The target is the C-type lectin domain of human lymphocyte antigen 75: QFGSCYQFNTQTALSWKEAYVSCQNQGADLLSINSAAELTYLKEKEGIAKIFWIGLNQLYSARGWEWSDHKPLNFLNWDPDRPSAPTIGGSSCARMDAESGLWQSFSCEAQLPYVCR

The starting binder is an antibody Fv: VH: EVQLLESGGGLVQPGGSLRLSCAASGFTISDYAMSWVRQAPGKGLEWVSSIEAVEATTYYADSVKGRFTISRDNSKNTLYLQMNSLRAEDTAVYYCARSTPELGGYLDALDVWGQGTTVTVSS VL: QAVLTQPASLSASPGASASLTCTLRSGISVDRRRIYWYQQKPGSPPQYLLRYISDSAKQQGSGVPSRFSGSKDASANAGILLISGLQSEDEADYYCMIILNYRGVFGGGTKLTVL

The site includes a loop carrying Asp79, Asp81 and Arg82, strands bearing Ile51, Arg95, Asp97 and Phe106, and a loop with Glu99 and Ser100. Target residues have no prefix, while binder residues take H: (heavy) or L: (light), numbered sequentially along each chain. All structures and changes in binding are predictions, not measurements. Each variant is built on the template, the best design so far.

If the template acquires L:R33Y+L:I99T, which way does binding move? Sharply downward, by prediction. In the template, L:Arg33 forms a salt bridge with Asp81, and L:Ile99 rests against Asp81 and Arg82. The variant yields no reliable pose, so the loss of charge and of nonpolar bulk can only be suspected.

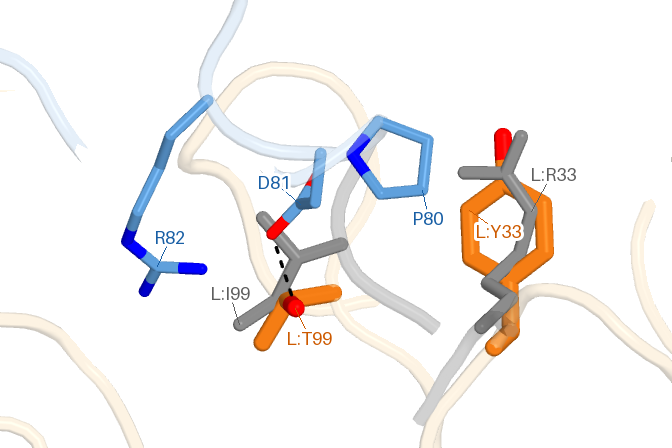
L:I99T and L:R33Y near Pro80, Asp81 and Arg82, with old side chains gray, new ones orange and target residues blue. Throughout, dashed lines are the polar contacts of just the one model drawn; the text goes by what most predictions agree on, which may be fewer bonds.

Would H:L103I+H:L107I+L:A57S tighten or loosen the grip? It is predicted to loosen it. H:103 trades its backbone hydrogen bond to Arg95 for packing against Ile51, H:107 keeps its backbone bond to Arg82, and L:Ser57 adds hydrogen bonds to Glu99. Losses elsewhere, including the L:Arg34 salt bridge to Asp97, may outweigh the gains.

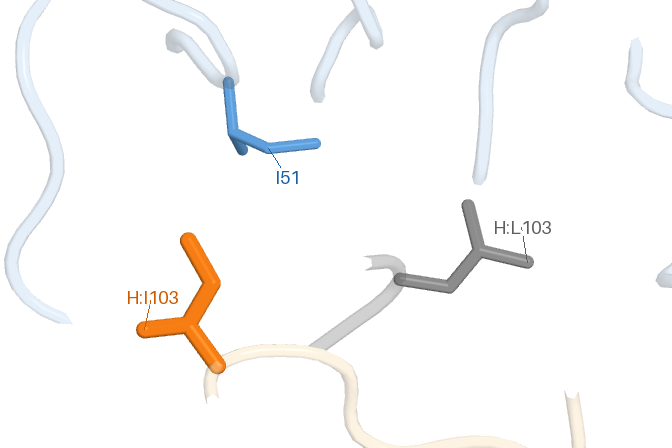
H:L103I beside Ile51, with the old binder overlaid on the new pose.

Suppose only improved binders are worth making: does H:L107M+L:I53L qualify? It doesn't, as predicted binding is flat. H:Met107 retains the backbone bond to Arg82, and L:Leu53 lies against Ser100 as isoleucine did. These conservative swaps seem to do the same jobs, although two light-chain links to Glu99 lapse.

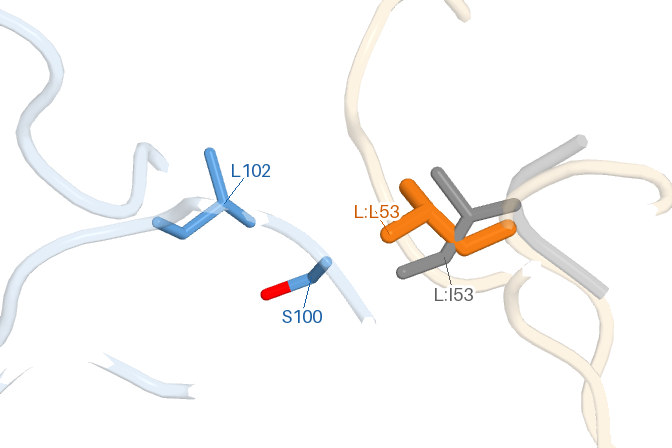
L:I53L with Ser100 and Leu102.

Does H:L103I+L:Y102D make a better or a worse binder? Neither, since computed binding stays comparable. In CDR-L3, L:Tyr102 lay against Arg82 and bonded to the backbones of Asp81 and Pro83. Aspartate instead pairs with the charge of Arg82 and bonds to Ser84. That gain may be cancelled as H:103 and H:Leu107 lose their backbone bonds to Arg95 and Arg82.

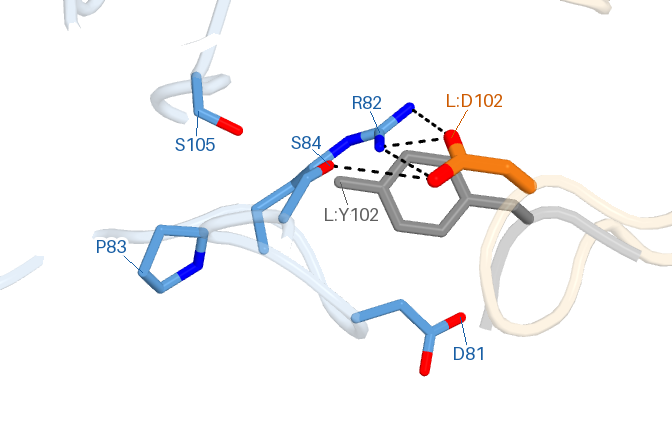
L:Y102D among Asp81, Arg82, Pro83 and Ser84.

Does H:E102K+H:D108Q strengthen the binder's hold? No, predicted binding is probably weaker. H:Glu102 only grazed Lys50 and Ile51, and H:Asp108 grazed Arg82, while neither replacement makes a lasting contact. Removing acids near basic target residues may be unfavorable, and CDR-H3 also loses hydrogen bonds to Arg95 and Ser105.

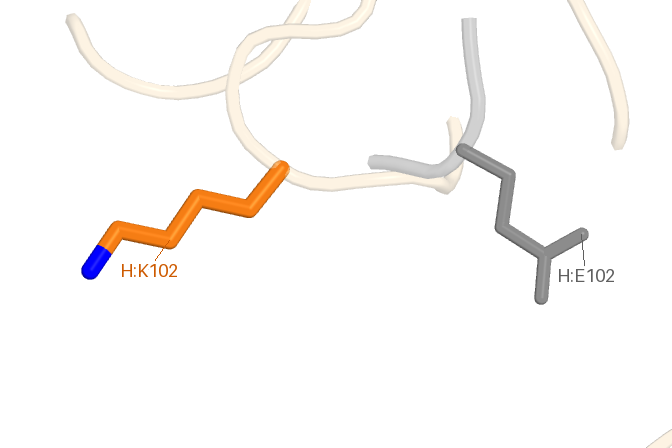
H:E102K, with the old binder overlaid on the new pose and no target residue near enough to draw.

True or false: H:V54Y+L:A57S+L:Y102D changes binding very little? False. Predicted binding improves, and this variant becomes the template. L:Asp102 again replaces tyrosine's contacts with a salt bridge to Arg82, and L:Ser57 hydrogen-bonds to Glu99 where alanine merely packed. H:54 has no stable contact before or after. The charge pair plausibly helps, but no mutation can be credited alone.

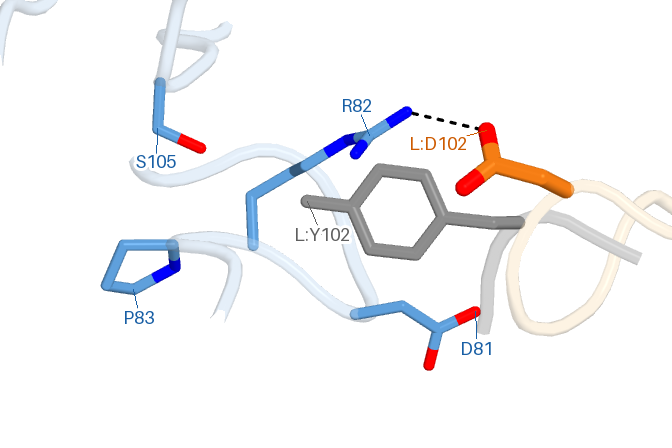
L:Y102D with Asp81, Arg82, Pro83 and Ser105.

Where would binding go if the template gained H:E102M+L:R32Y? Far downward, the prediction says. In the template, L:Arg32 bonds to the Trp78 backbone and lies against Pro80 and Leu102, whereas H:Glu102 hardly reaches the target. Tyrosine may be unable to copy arginine's flexible reach, but there is no trustworthy pose to check.

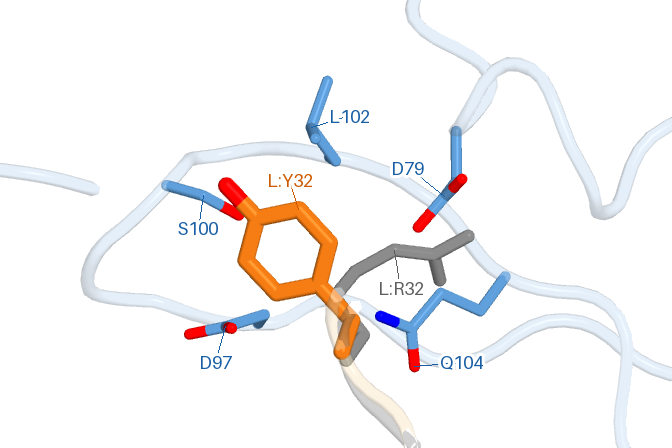
L:R32Y near Asp79, Asp97 and Leu102, with the old binder overlaid on the new pose.

Is the grip tighter or looser with H:S99D+H:L103E? Much looser, as modelled. H:Ser99 had no persistent contact, and H:Leu103 made a backbone bond to Arg95. Two added acids might disturb CDR-H3, though without a dependable pose the contacts cannot explain the result.

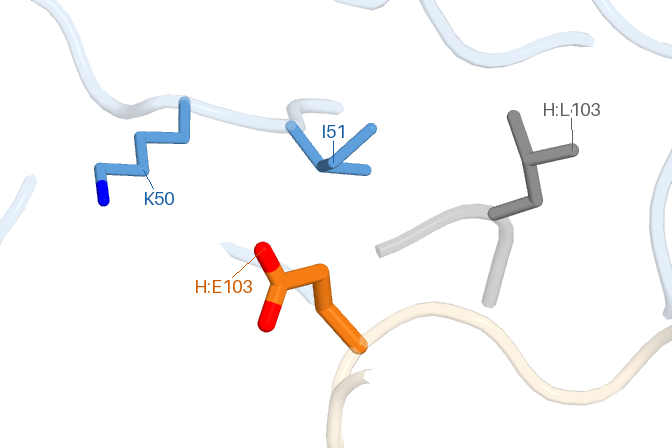
H:L103E near Lys50 and Ile51, with the old binder overlaid on the new pose.

On a budget reserved for improvements, does H:Y106Q+L:N101R earn a place? No, predicted binding goes down. H:Tyr106 packed against Arg82, Arg95 and Phe106. Glutamine hydrogen-bonds to both arginines but packs only against Arg82. L:Arg101 has a backbone bond to Asp81 but lacks asparagine's packing there. The new polar contacts seem a poor substitute for the lost surface.

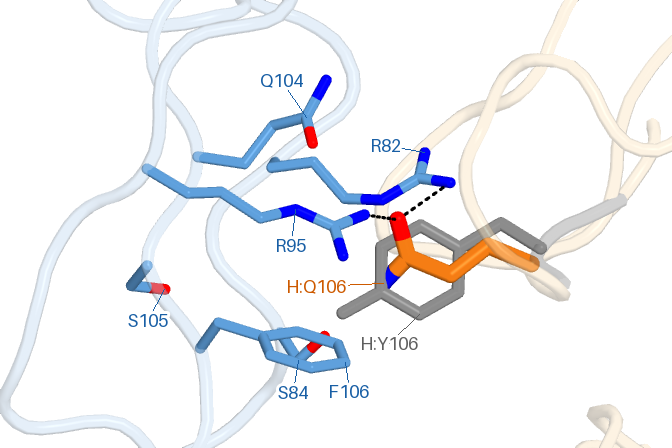
H:Y106Q among Arg82, Arg95, Gln104 and Phe106.

Is the binder better or worse with H:E102D+H:L103I+L:S57A? Worse, by prediction. H:Asp102 gains a salt bridge to Lys50, H:103 keeps its backbone bond to Arg95, and L:Ala57 swaps a hydrogen bond to Glu99 for packing against Glu99 and Ser100. The cost may lie elsewhere, since L:Arg32 lets go of Trp78, Pro80 and Leu102.

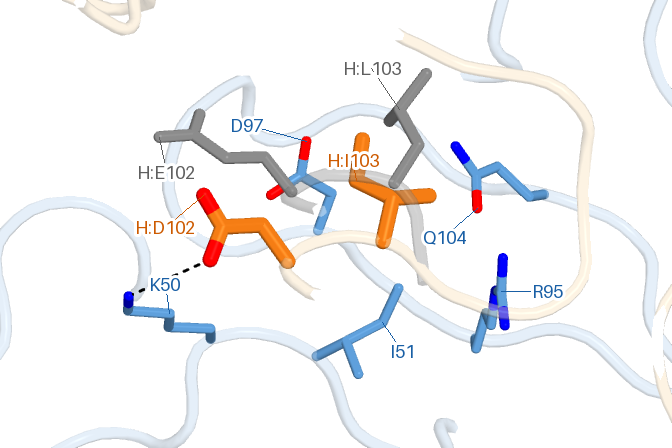
H:L103I and H:E102D with Lys50, Ile51 and Arg95.

Does H:L103K+L:R32L give a firmer hold? No, computed binding is far weaker, and no credible pose emerges. Leucine's side chain cannot hydrogen-bond to Trp78 as L:Arg32 did, and lysine puts a positive charge on the residue whose backbone held Arg95. Either mutation could be responsible.

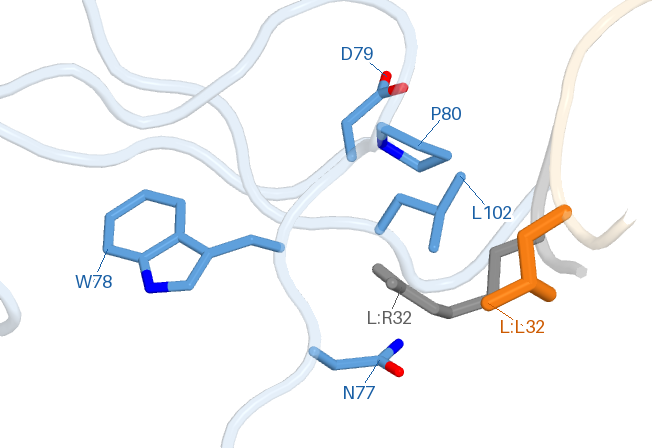
L:R32L near Trp78, Pro80 and Leu102.

True or false: binding is much the same with H:T57R+H:G104P? False. It is predicted to improve, and the variant becomes the template. H:Arg57 reaches Thr87 and Ser91 with hydrogen bonds, where the shorter threonine made no steady contact. H:Pro104 sits against Ile51 and bonds through its backbone to Arg95, both of which glycine only brushed. H:Leu103 gives up its own Arg95 bond. Longer reach and added nonpolar surface may both contribute.

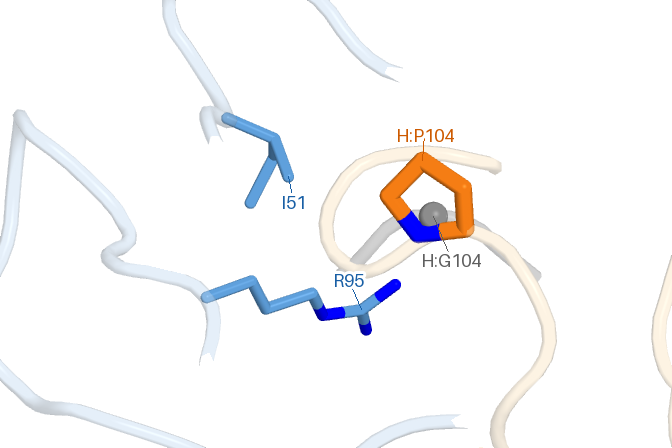
H:G104P with Ile51 and Arg95.

In which direction would H:R57S+H:E102W+L:D102Y push binding? Steeply downward, as computed. H:Ser57 loses the bonds to Thr87 and Ser91, and L:Tyr102 exchanges the Arg82 salt bridge for packing and a backbone bond to Asp81. H:Trp102 leans on Lys50 and removes an acid near Glu99, apparently without making up for the lost polar links.

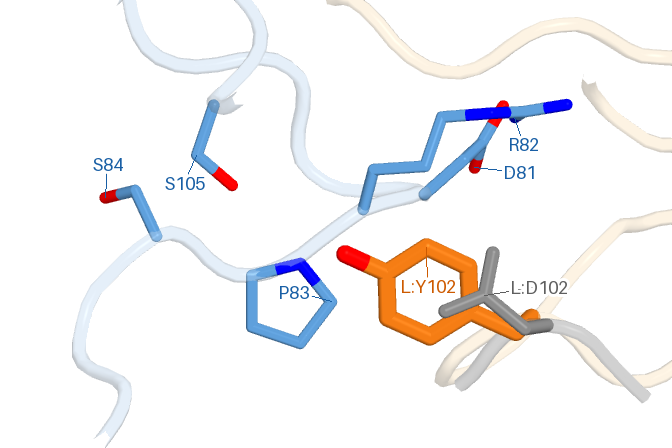
L:D102Y among Asp81, Arg82 and Pro83.

Would H:P104I+L:S57A tighten the grip or slacken it? It is predicted to tighten it slightly, giving a new template. H:Ile104 keeps proline's contacts with Ile51 and Arg95. L:Ala57 still touches Glu99 and Ser100, so serine's hydrogen bond looks dispensable. The small gain may come from L:Arg32 regaining Leu102, or from H:Glu102 no longer sitting near the like-charged Glu99.

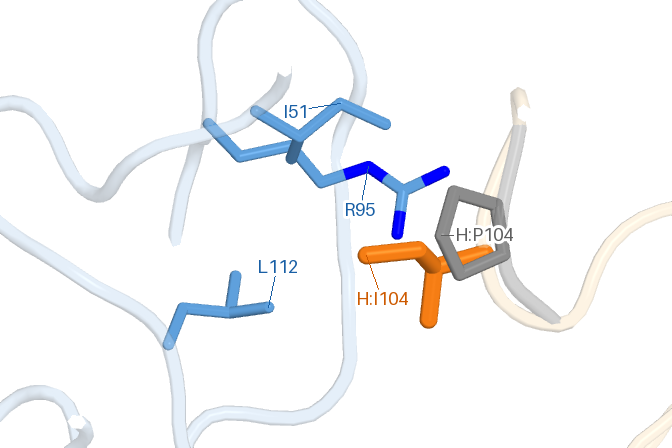
H:P104I with Ile51, Arg95 and Leu112.

If only gains in binding justify the expense, does H:I104P+L:I53L qualify? It doesn't, because predicted binding falls. Proline keeps the backbone bond to Arg95 but here loses the packing against Ile51, while L:Leu53 settles against Ser100, which isoleucine only skimmed. H:Tyr106 also parts from Arg95, and L:Arg51 loses its salt bridge to Glu99. Together these losses may explain the decline.

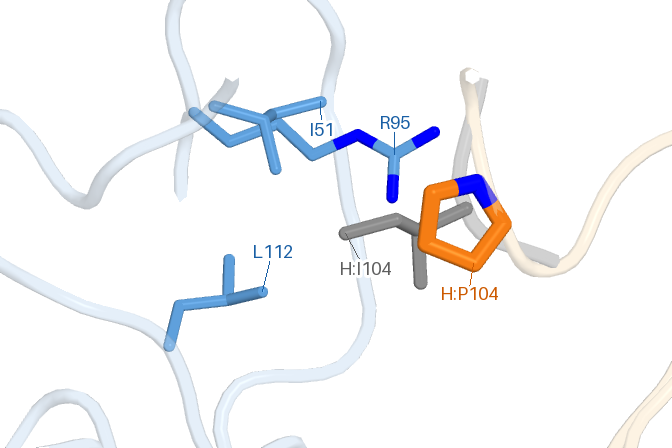
H:I104P with Ile51, Arg95 and Leu112.

Does L:A57L+L:I99Q leave a better or a worse binder? A far worse one, by prediction. L:Ala57 fitted against Glu99 and Ser100, and L:Ile99 lightly touched Asp81. Leucine may crowd that target loop, or glutamine may unsettle CDR-L3, but no reliable pose is available to decide.

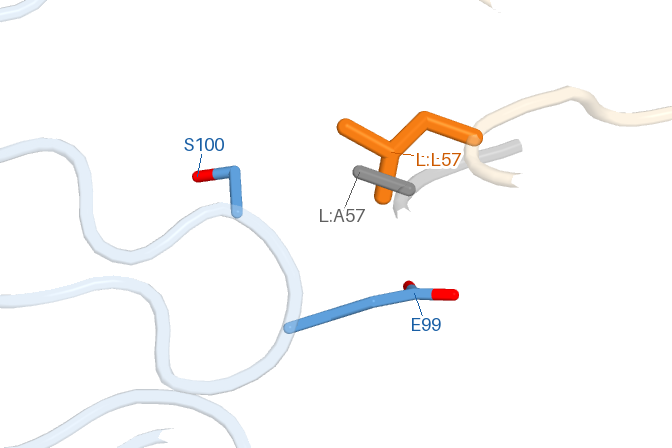
L:A57L beside Glu99 and Ser100.

The best design overall carries H:V54Y+H:T57R+H:G104I+L:Y102D: VH: EVQLLESGGGLVQPGGSLRLSCAASGFTISDYAMSWVRQAPGKGLEWVSSIEAYEARTYYADSVKGRFTISRDNSKNTLYLQMNSLRAEDTAVYYCARSTPELIGYLDALDVWGQGTTVTVSS VL: QAVLTQPASLSASPGASASLTCTLRSGISVDRRRIYWYQQKPGSPPQYLLRYISDSAKQQGSGVPSRFSGSKDASANAGILLISGLQSEDEADYYCMIILNDRGVFGGGTKLTVL

It is predicted to bind far better than the starting Fv, with moderate confidence in the modelled interface.

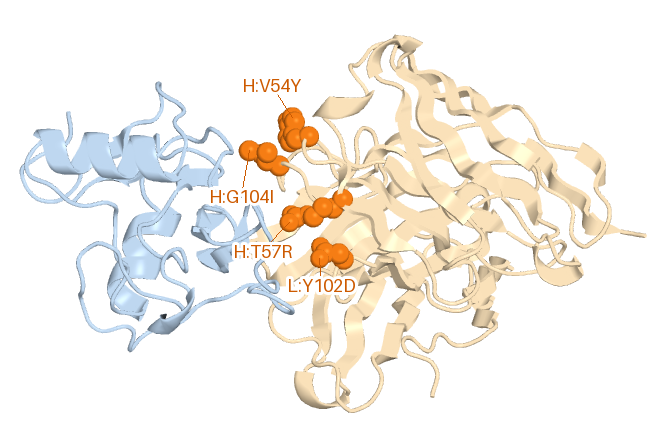
The final complex, with the target pale blue, the binder pale orange and side chains that differ from the start as orange spheres.

The predictions favor a light chain that complements the target's charges: L:Arg33 against Asp81, L:Arg34 against Asp79 and Asp97, L:Arg51 against Glu99, and L:Asp102 against Arg82. They also favor arginine at L:32, spanning Trp78, Pro80 and Leu102, and a small residue at L:57. On the heavy chain, they favor an aromatic ring at H:106 against Arg82, Arg95 and Phe106, a nonpolar residue at H:104 that covers Ile51 while its backbone holds Arg95, and a long hydrogen-bond donor at H:57 that reaches Ser91.

They disfavor variants that replace L:Arg32, L:Arg33 or H:Tyr106, put a charge at H:103, make L:99 polar or place a bulky residue at L:57. No variant replacing H:Glu102 is predicted to help either. Because every variant combines mutations, each of these preferences remains an inference.